Substitutions in a nanobody against LILRB2

The target was an Ig-like C2-type domain of human leukocyte immunoglobulin-like receptor subfamily B member 2 (LILRB2).

Target sequence: DPLVLVMTGAYPKPTLSAQPSPVVTSGGRVTLQCESQVAFGGFILCKEGEDEHPQCLNSQPHARGSSRAIFSVGPVSPNRRWSHRCYGYDLNSPYVWSSPSDLLELLVPGVSKKPSLSV

Starting nanobody, numbered sequentially along the chain: DVQLVESGGGLVQAGGSLRLSCAASGFTFSDYPMYWGRQAPGKGREWVSGITKDGSFTAYASSVKGRFTISRDNAKNTLYLQMNNLKPEDTALYYCVKNRDSSPYFFYFGGDNNYWGQGTQVTVSS

Predicted starting complex, target first:
């Protein structure tokens, strides 16, 4: 597979937030909103943490630009890390992205069997 | 070769439901995000919904959010679109879409770099 190079930092970072809350019950879904003062033609949400290669999804494209994009995340589980960043980009330069948003971590309270370290 | 074959379209009354399917072959389906697009008569192609390779993220056009649900079954190499509370404005040819670029980590819907299926017609009567 060819390596896709993405240049970040071309635009100010957007703000990524969870609605209603970053605390999400196991099996639930949450809405993540990526918002920017720059009107972007596209937004990308990427899940980070566990793989060398994050999973990413484009939002609805907007030819005239939009200040926000909405993603539905889930169903969530406590046995995975749910950490995300978003980016904005111009549709004419889809591999040139904004600075990354701050990392948004979802908290999934749940029952886990914690392994014990013992001597 | 990449092949995307949509099915499940038809004629339905407003308020009704349909479930579209897209059978995928010619690539490792479970490695790629997938999308639905549509084209209404006399209009350009429109992005409808997207889903990540493991199904953990979805996104929807504002006109269909809350009514349509994208899903996938990676064991069957099949993408789905459940369409509820259909409106005459939803009348369109619906397409399954894969980015032509080989990267499984990034997908861009726009431009000429996409594989589109033949489409399945959805007609919603008032």
């Amino acid at each position: 597979d060819p390596l896709v190079l993405v240049m970040t930092g071309a635009y100010p970072k957007p703000t990524l937030s969870a609605q209603p809350s970053p605390v999400v019950t196991s099996g639930g879904r949450v809405t993540l909103q990526c918002e920017s003062q720059v009107a972007f033609g596209g937004f990308i949400l990427c899940k980070e943490g566990e793989d060398e290669h994050p999973q990413c999804l484009n939002s609805q494209p907007h030819a005239r630009g939009s200040s926000r994009a909405i993603f539905s995340v889930g169903p969530v589980s406590p046995n995975r890390r749910w950490s995300h960043r978003c980016y904005g980009y111009d549709l004419n330069s889809p591999y040139v992205w904004s600075s990354p948003s701050d990392l948004l971590e979802l908290l999934v309270p749940g029952v886990s069997k914690k392994p014990s370290l013992s001597v | 070769d990449v092949q995307l074959v949509e099915s499940g379209g038809g004629l339905v009354q407003a308020g009704g439901s349909l479930r579209l399917s897209c059978a995928a072959s010619g690539f490792t389906f479970s490695d790629y995000p997938m999308y639905w697009g549509r084209q209404a008569p006399g209009k350009g192609r429109e992005w409808v919904s997207g889903i990540t390779k493991d199904g953990s993220f979805t996104a929807y056009a504002s006109s269909v959010k809350g009514r349509f649900t994208i899903s996938r079954d990676n064991a069957k190499n099949t993408l789905y679109l459940q369409m509820n509370n259909l409106k005459p404005e939803d009348t369109a040819l619906y397409y399954c879409v894969k980015n032509r670029d080989s990267s499984p980590y990034f997908f861009y819907f726009g431009g000429d770099n996409n594989y589109w299926g033949q489409g399945t017609q959805v007609t919603v009567s008032s």

Nothing was measured in the laboratory; all structures and outcomes here are computed predictions.

The first mutant combined S102L and Y108F in the binder's CDR3. S102 had rested against target D1, while Y108 had touched target L91 and P94 and hydrogen-bonded to the L91 backbone. The substitutions greatly loosened the predicted grip, so the starting design remained the incumbent, the best design so far. The mutant could not be placed reliably on the target, leaving its contacts unknown. Phenylalanine lacks the tyrosine hydroxyl, so a lost hydrogen bond was a plausible cause, but either substitution could have contributed.

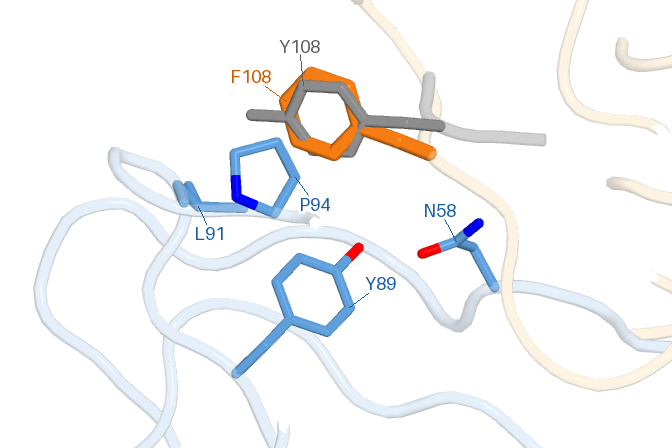
Y108F overlaid on the earlier pose, with the old side chain gray, the new one orange, and target N58, Y89, L91 and P94 blue. The close-ups each come from a single predicted structure, whose polar contacts are dashed; the text follows the consensus of the predictions, so the two can differ.

D54N changed a CDR2 aspartate that had formed a hydrogen bond with target Q55 and a salt bridge with target R80. This mutant was expected to bind far less avidly than the incumbent. No dependable binding geometry emerged. Asparagine keeps roughly the shape of aspartate and can still form hydrogen bonds, which suggested that the negative charge mattered here.

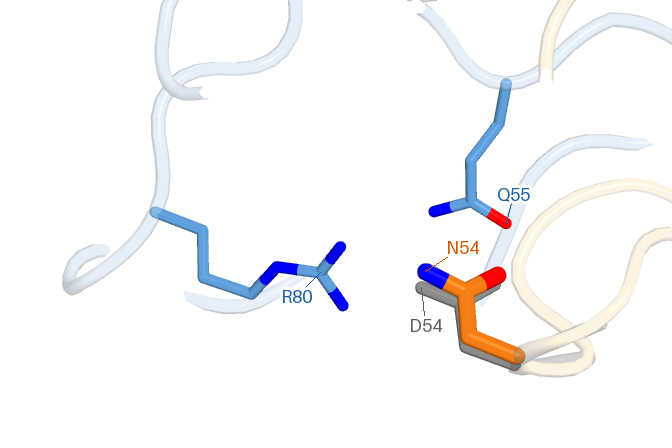
D54N superimposed on the earlier pose beside target Q55 and R80.

T52K replaced a CDR2 threonine that had lain against target L57. Carrying it, the nanobody was predicted to be a much weaker binder than the incumbent. Its position on the target was uncertain, but a long, charged lysine was probably a poor substitute for a compact residue beside a hydrophobic leucine.

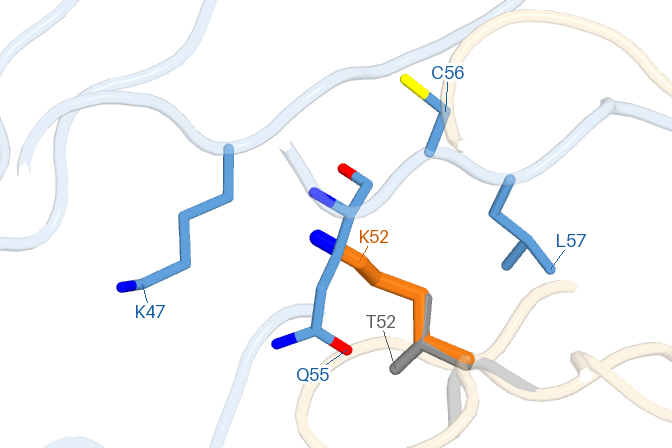
T52K in the earlier pose, among target K47, Q55, C56 and L57.

D54G and D101Y together replaced two binder aspartates. D54 had engaged target Q55 and R80, and D101 in CDR3 had hydrogen-bonded to target Y95. The modelled hold on the target became far looser, with no trustworthy arrangement to inspect. Removing the D54 charge again fitted the result, although the effect of the bulky tyrosine at 101 could not be separated from it.

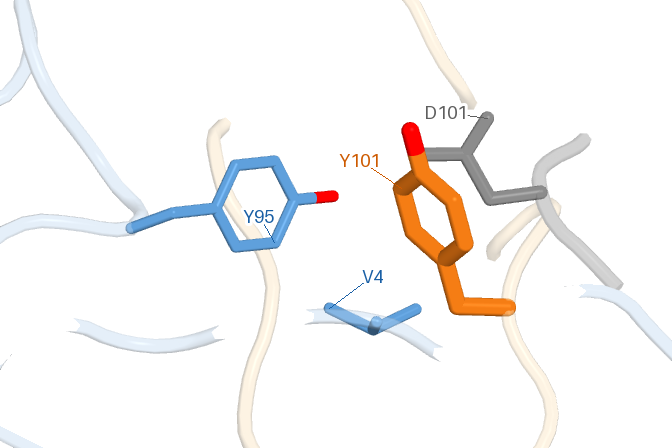
D101Y overlaid on the earlier pose near target V4 and Y95.

S102V was paired with Y108F, changing the binder serine next to target D1 and the tyrosine next to target L91 and P94. The mutant was predicted to bind much less avidly than the incumbent, and its contacts could not be assigned. Leucine and valine at 102 had now fared alike in the company of Y108F. That cast suspicion on the shared substitution without clearing either hydrophobic replacement for serine.

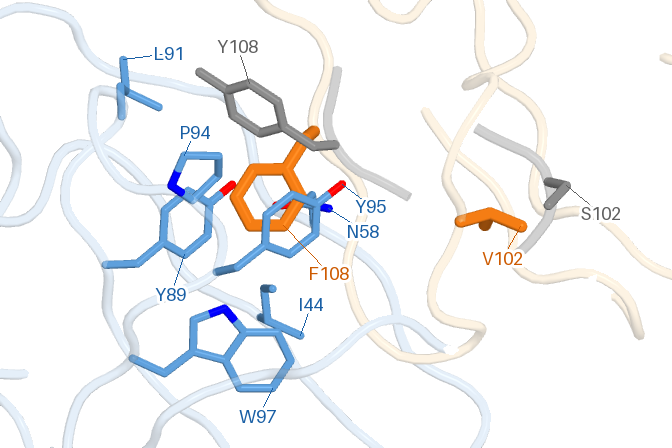
Y108F and S102V in the earlier pose, with target I44, N58, Y89, L91, P94, Y95 and W97.

Y35R and S102M altered the binder's CDR1 and CDR3, where Y35 had touched target L57 and S102 had touched target D1. With both, the nanobody was computed to be a far weaker binder than the incumbent. No convincing complex formed in the prediction. Arginine may have brought an unwelcome charge up against the leucine, though methionine's part was unknown.

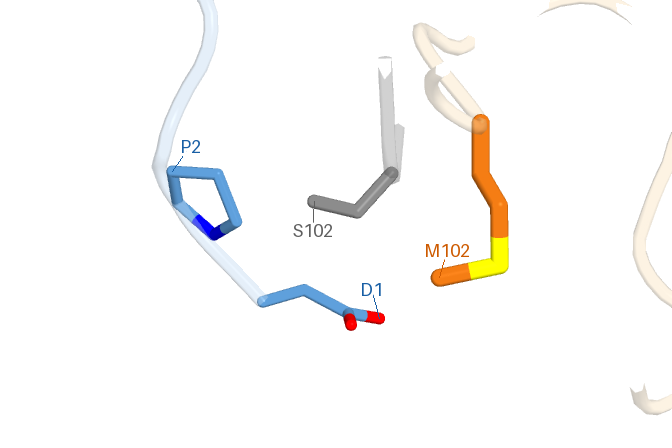
S102M superimposed on the earlier pose beside target D1 and P2.

I51F and F57W enlarged two CDR2 side chains. I51 had only grazed target L57, whereas F57 had nestled against target L45, K47 and L57. The predicted grip slackened sharply, and the binder's placement became unreliable. The added bulk might have crowded the interface at 57 or disturbed the nanobody's own packing at 51.

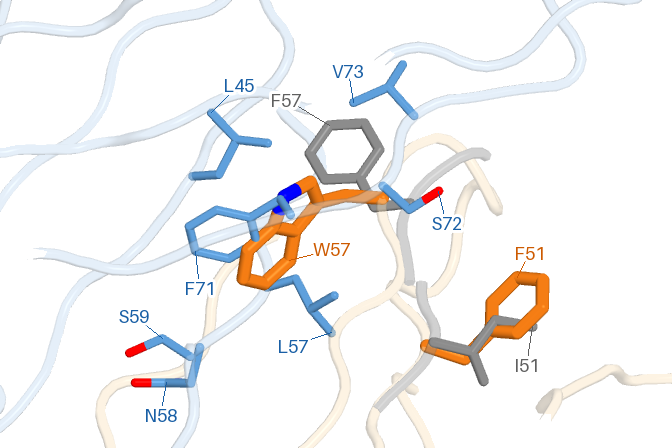
F57W and I51F in the earlier pose, with target residues including L45, L57, F71 and V73.

Y108I put a branched aliphatic residue in place of the binder tyrosine that had met target L91 and P94. This mutant was expected to bind far less tightly than the incumbent. Its interface was unresolved. Isoleucine offers neither a ring nor a hydroxyl to bond with the L91 backbone, so hydrophobicity alone appeared insufficient at this position.

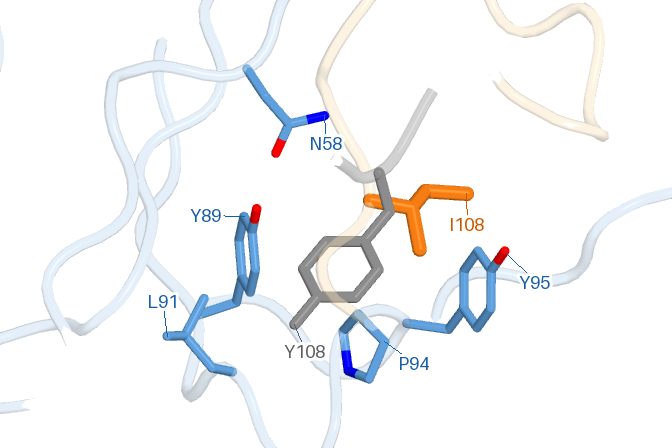
Y108I overlaid on the earlier pose among target N58, Y89, L91, P94 and Y95.

G50F and F109M changed binder residues with only glancing contacts, G50 in CDR2 with target L57 and F109 in CDR3 with target P61. Carrying the pair, the nanobody was predicted to be a much poorer binder than the incumbent. It had no well-defined docking position, and the slight original contacts did not explain the loss. One possibility was that the glycine occupied a space too tight for a ring.

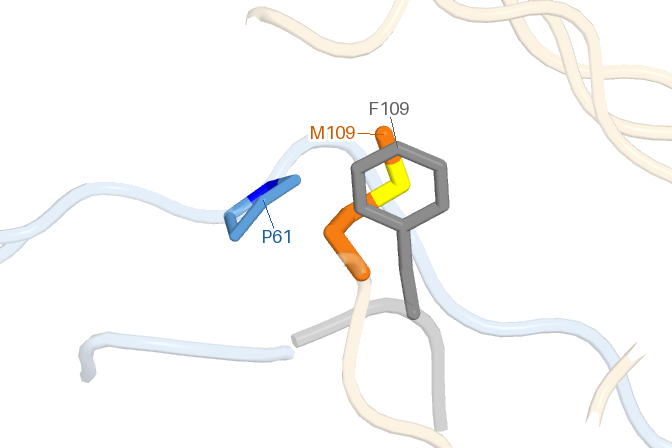
F109M in the earlier pose beside target P61.

K53R accompanied Y108F. K53 in CDR2 had leaned on target Q55, and binder Y108 had bonded to the backbone of target L91. The computed grip was greatly weakened, and no new contacts could be read with confidence. Arginine preserves the charge of lysine, making the recurring Y108F the likelier cause, although K53R was not tested alone.

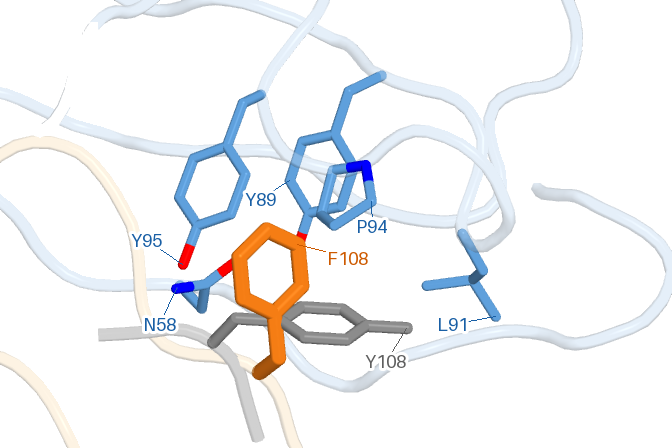
Y108F superimposed on the earlier pose with target N58, Y89, L91, P94 and Y95.

F57W and Y108M exchanged the binder ring beside target L45, K47 and L57 and the one beside target L91 and P94. The mutant was predicted to bind much less avidly than the incumbent. Its orientation was unsettled. Methionine could not reproduce the tyrosine's hydroxyl bond, and tryptophan may have been too large, so either could have been responsible.

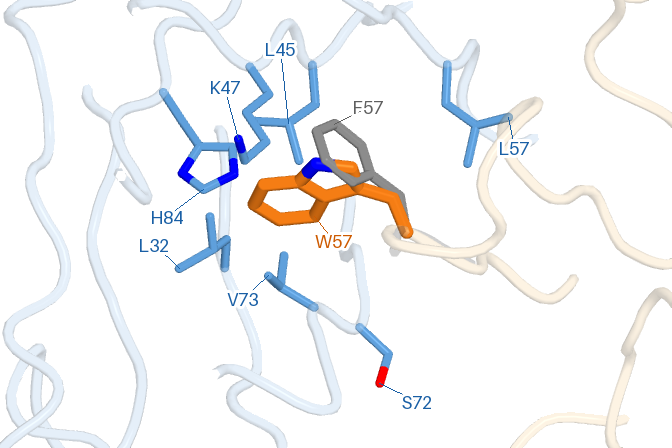
F57W in the earlier pose, with target residues including L45, K47, L57, V73 and H84.

Y35R and Y105D swapped two binder tyrosines for charged residues. Y35 had contacted target L57, and Y105 in CDR3 had contacted target H53. So altered, the nanobody was expected to be a far weaker binder than the incumbent. No reliable complex was obtained. Burying a charge is costly without a suitable partner, which might have applied at either site.

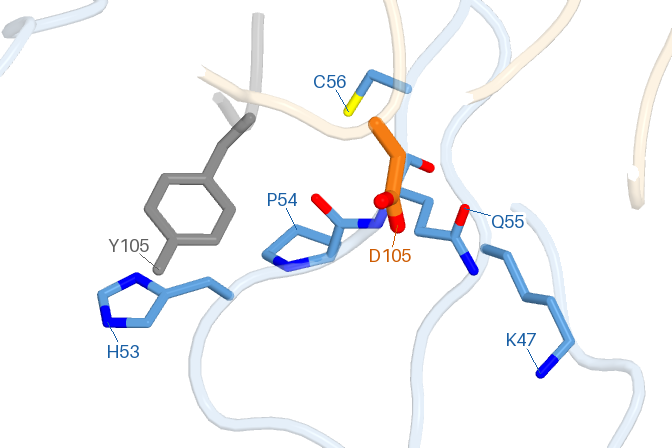
Y105D overlaid on the earlier pose near target K47, H53, P54, Q55 and C56.

D54Y placed an aromatic residue where the binder's aspartate had bonded with target Q55 and R80. The predicted hold was greatly loosened, and the new ring's contacts remained unknown. Asparagine, glycine and tyrosine differ widely in size but all lack a negative charge, so charge loss was the simplest common explanation, with the caveat that glycine had not been tried alone.

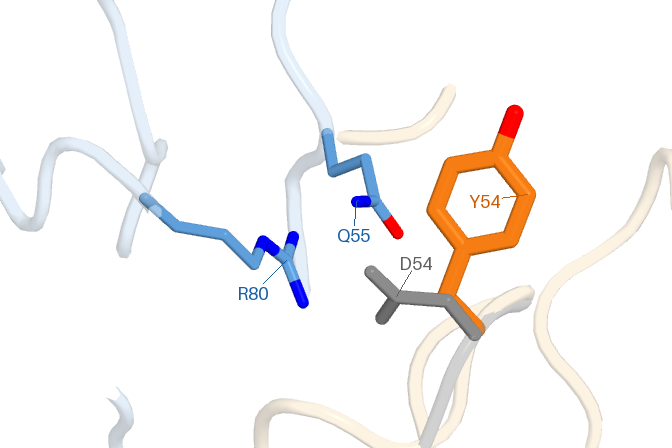
D54Y in the earlier pose beside target Q55 and R80.

Y108F was made by itself, keeping the binder ring that had lain against target L91 and P94 while removing its hydroxyl. This mutant was expected to bind far less avidly than the incumbent, still the starting design. It too lacked a credible placement. The hydroxyl's bond to the L91 backbone therefore seemed important in this design, and Y108F alone could have accounted for the earlier losses in mutants containing it. Those mutants consequently said little about S102L, S102V or K53R.

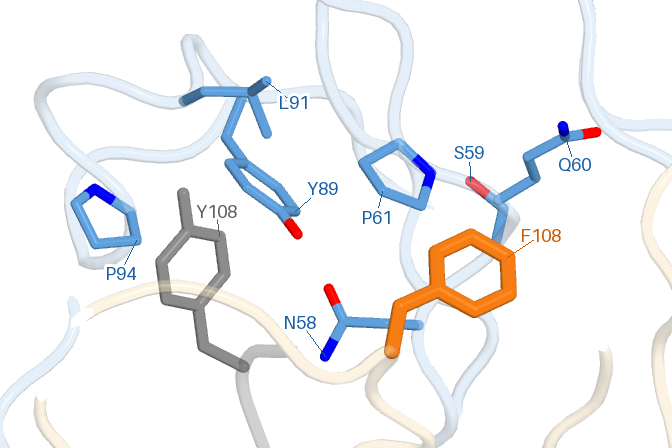
Y108F superimposed on the earlier pose with target N58, S59, Q60, P61, Y89, L91 and P94.

F57Y and F106P replaced two binder phenylalanines. F57 had sat against target L45, K47 and L57, and F106 in CDR3 against target V4, Y95 and W97. Carrying both, the nanobody was predicted to be a much stronger binder, and it became the incumbent. Y57 kept target L45 and K47, exchanged L57 for V73, W82 and H84, and hydrogen-bonded to H84. P106 kept target Y95 and W97 and traded V4 for Y89 and P94. Elsewhere, binder S56 gained a hydrogen bond to target R80. The new hydroxyl may have anchored CDR2, while proline may have stiffened CDR3 and fitted well against the target's aromatic rings. Neither substitution was isolated, so the credit belonged to the pair.

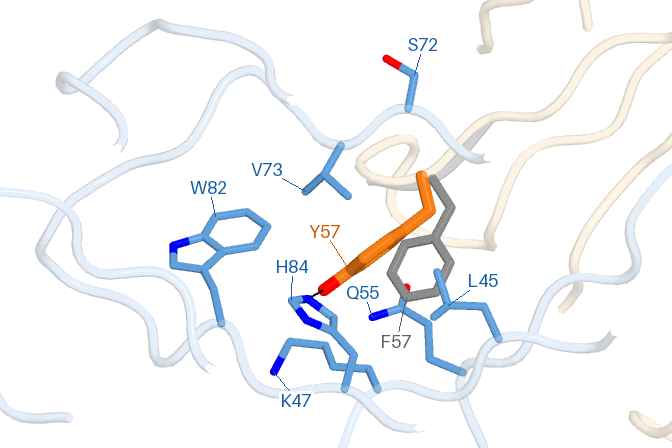
F57Y among target L45, K47, Q55, S72, V73, W82 and H84.

Y35S and R100L were added to the design carrying F57Y and F106P. In that incumbent, binder Y35 had touched target L57 and N58 and hydrogen-bonded to the N58 backbone, while R100 in CDR3 had made no consistent target contact. The modelled grip loosened greatly, and both substitutions were dropped. Neither S35 nor L100 engaged the target steadily, and the bond from binder S56 to target R80 disappeared. Serine was probably too short to reach the tyrosine's partners, although R100L might also have altered the CDR3 loop.

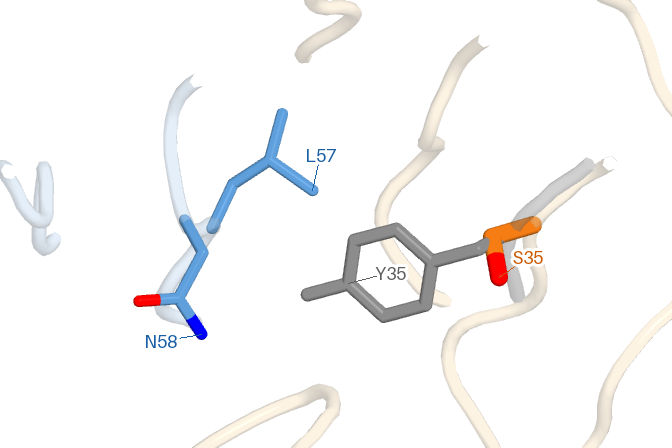
Y35S beside target L57 and N58.

S56L changed a CDR2 serine that had touched target W82, hydrogen-bonded to target R80 and shared a backbone-to-backbone hydrogen bond with target G74. The mutant was predicted to bind more avidly than the incumbent and took its place. L56 retained the G74 bond, which needs no particular side chain, and the W82 contact. The R80 bond was lost, while binder K53 gained a backbone hydrogen bond to target Q55. Leucine probably offered the tryptophan a better hydrophobic surface, and this, with the nearby adjustment, may have outweighed the missing polar contact.

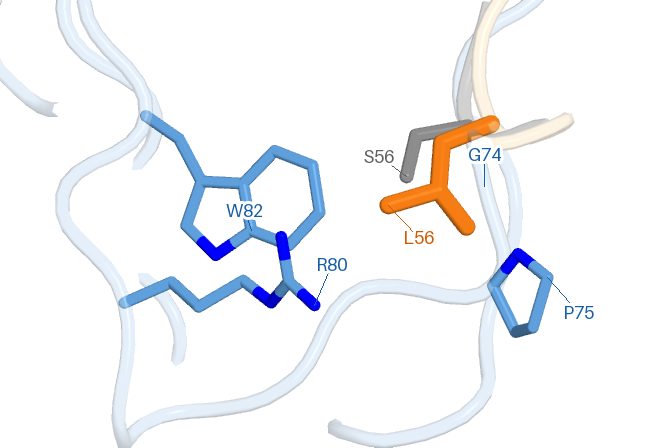
S56L with target G74, P75, R80 and W82.

The best design overall carried S56L, F57Y and F106P. It had a confidently modelled interface and was predicted to bind far more strongly than the starting nanobody.

Final sequence: DVQLVESGGGLVQAGGSLRLSCAASGFTFSDYPMYWGRQAPGKGREWVSGITKDGLYTAYASSVKGRFTISRDNAKNTLYLQMNNLKPEDTALYYCVKNRDSSPYPFYFGGDNNYWGQGTQVTVSS

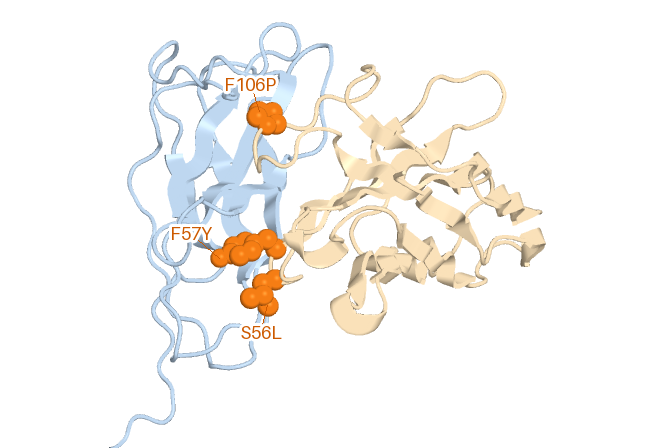
The whole final complex, with the target pale blue, the binder pale orange, and the side chains of L56, Y57 and P106 as orange spheres.

The predictions favored a binder whose CDR2 combined backbone hydrogen bonds with well-fitted side chains. Binder L56 and T58 paired with the backbone of target G74 and S72, while T52, K53 and D54 gathered around target Q55. The preferred side chains were a compact one at 52, aspartate at 54, leucine at 56 against target W82, and tyrosine at 57 reaching target H84. Binder Y35 supplied a ring and hydrogen bonds at target L57 and N58, and framework W47, never varied, covered target S59 to P61.

In CDR3, the predictions favored proline at 106, tested only together with Y57, against target Y89, P94, Y95 and W97. Beside it, binder Y105 ended up against target V4, V6, Y95 and W97, P104 met target P54 and C56, and the F107 backbone bonded to target N58. Keeping binder D54 and Y108 was also favored, but that evidence came from the starting design. The final interface showed neither the D54 salt bridge nor a steady Y108 contact, so their roles may have changed.

The changes to avoid, on these predictions, were lysine at 52, a neutral residue at 54 and loss of the tyrosine at 108. Replacing Y35 or adding large rings through G50F, I51F or F57W also looked unfavorable, though each was seen only alongside another substitution.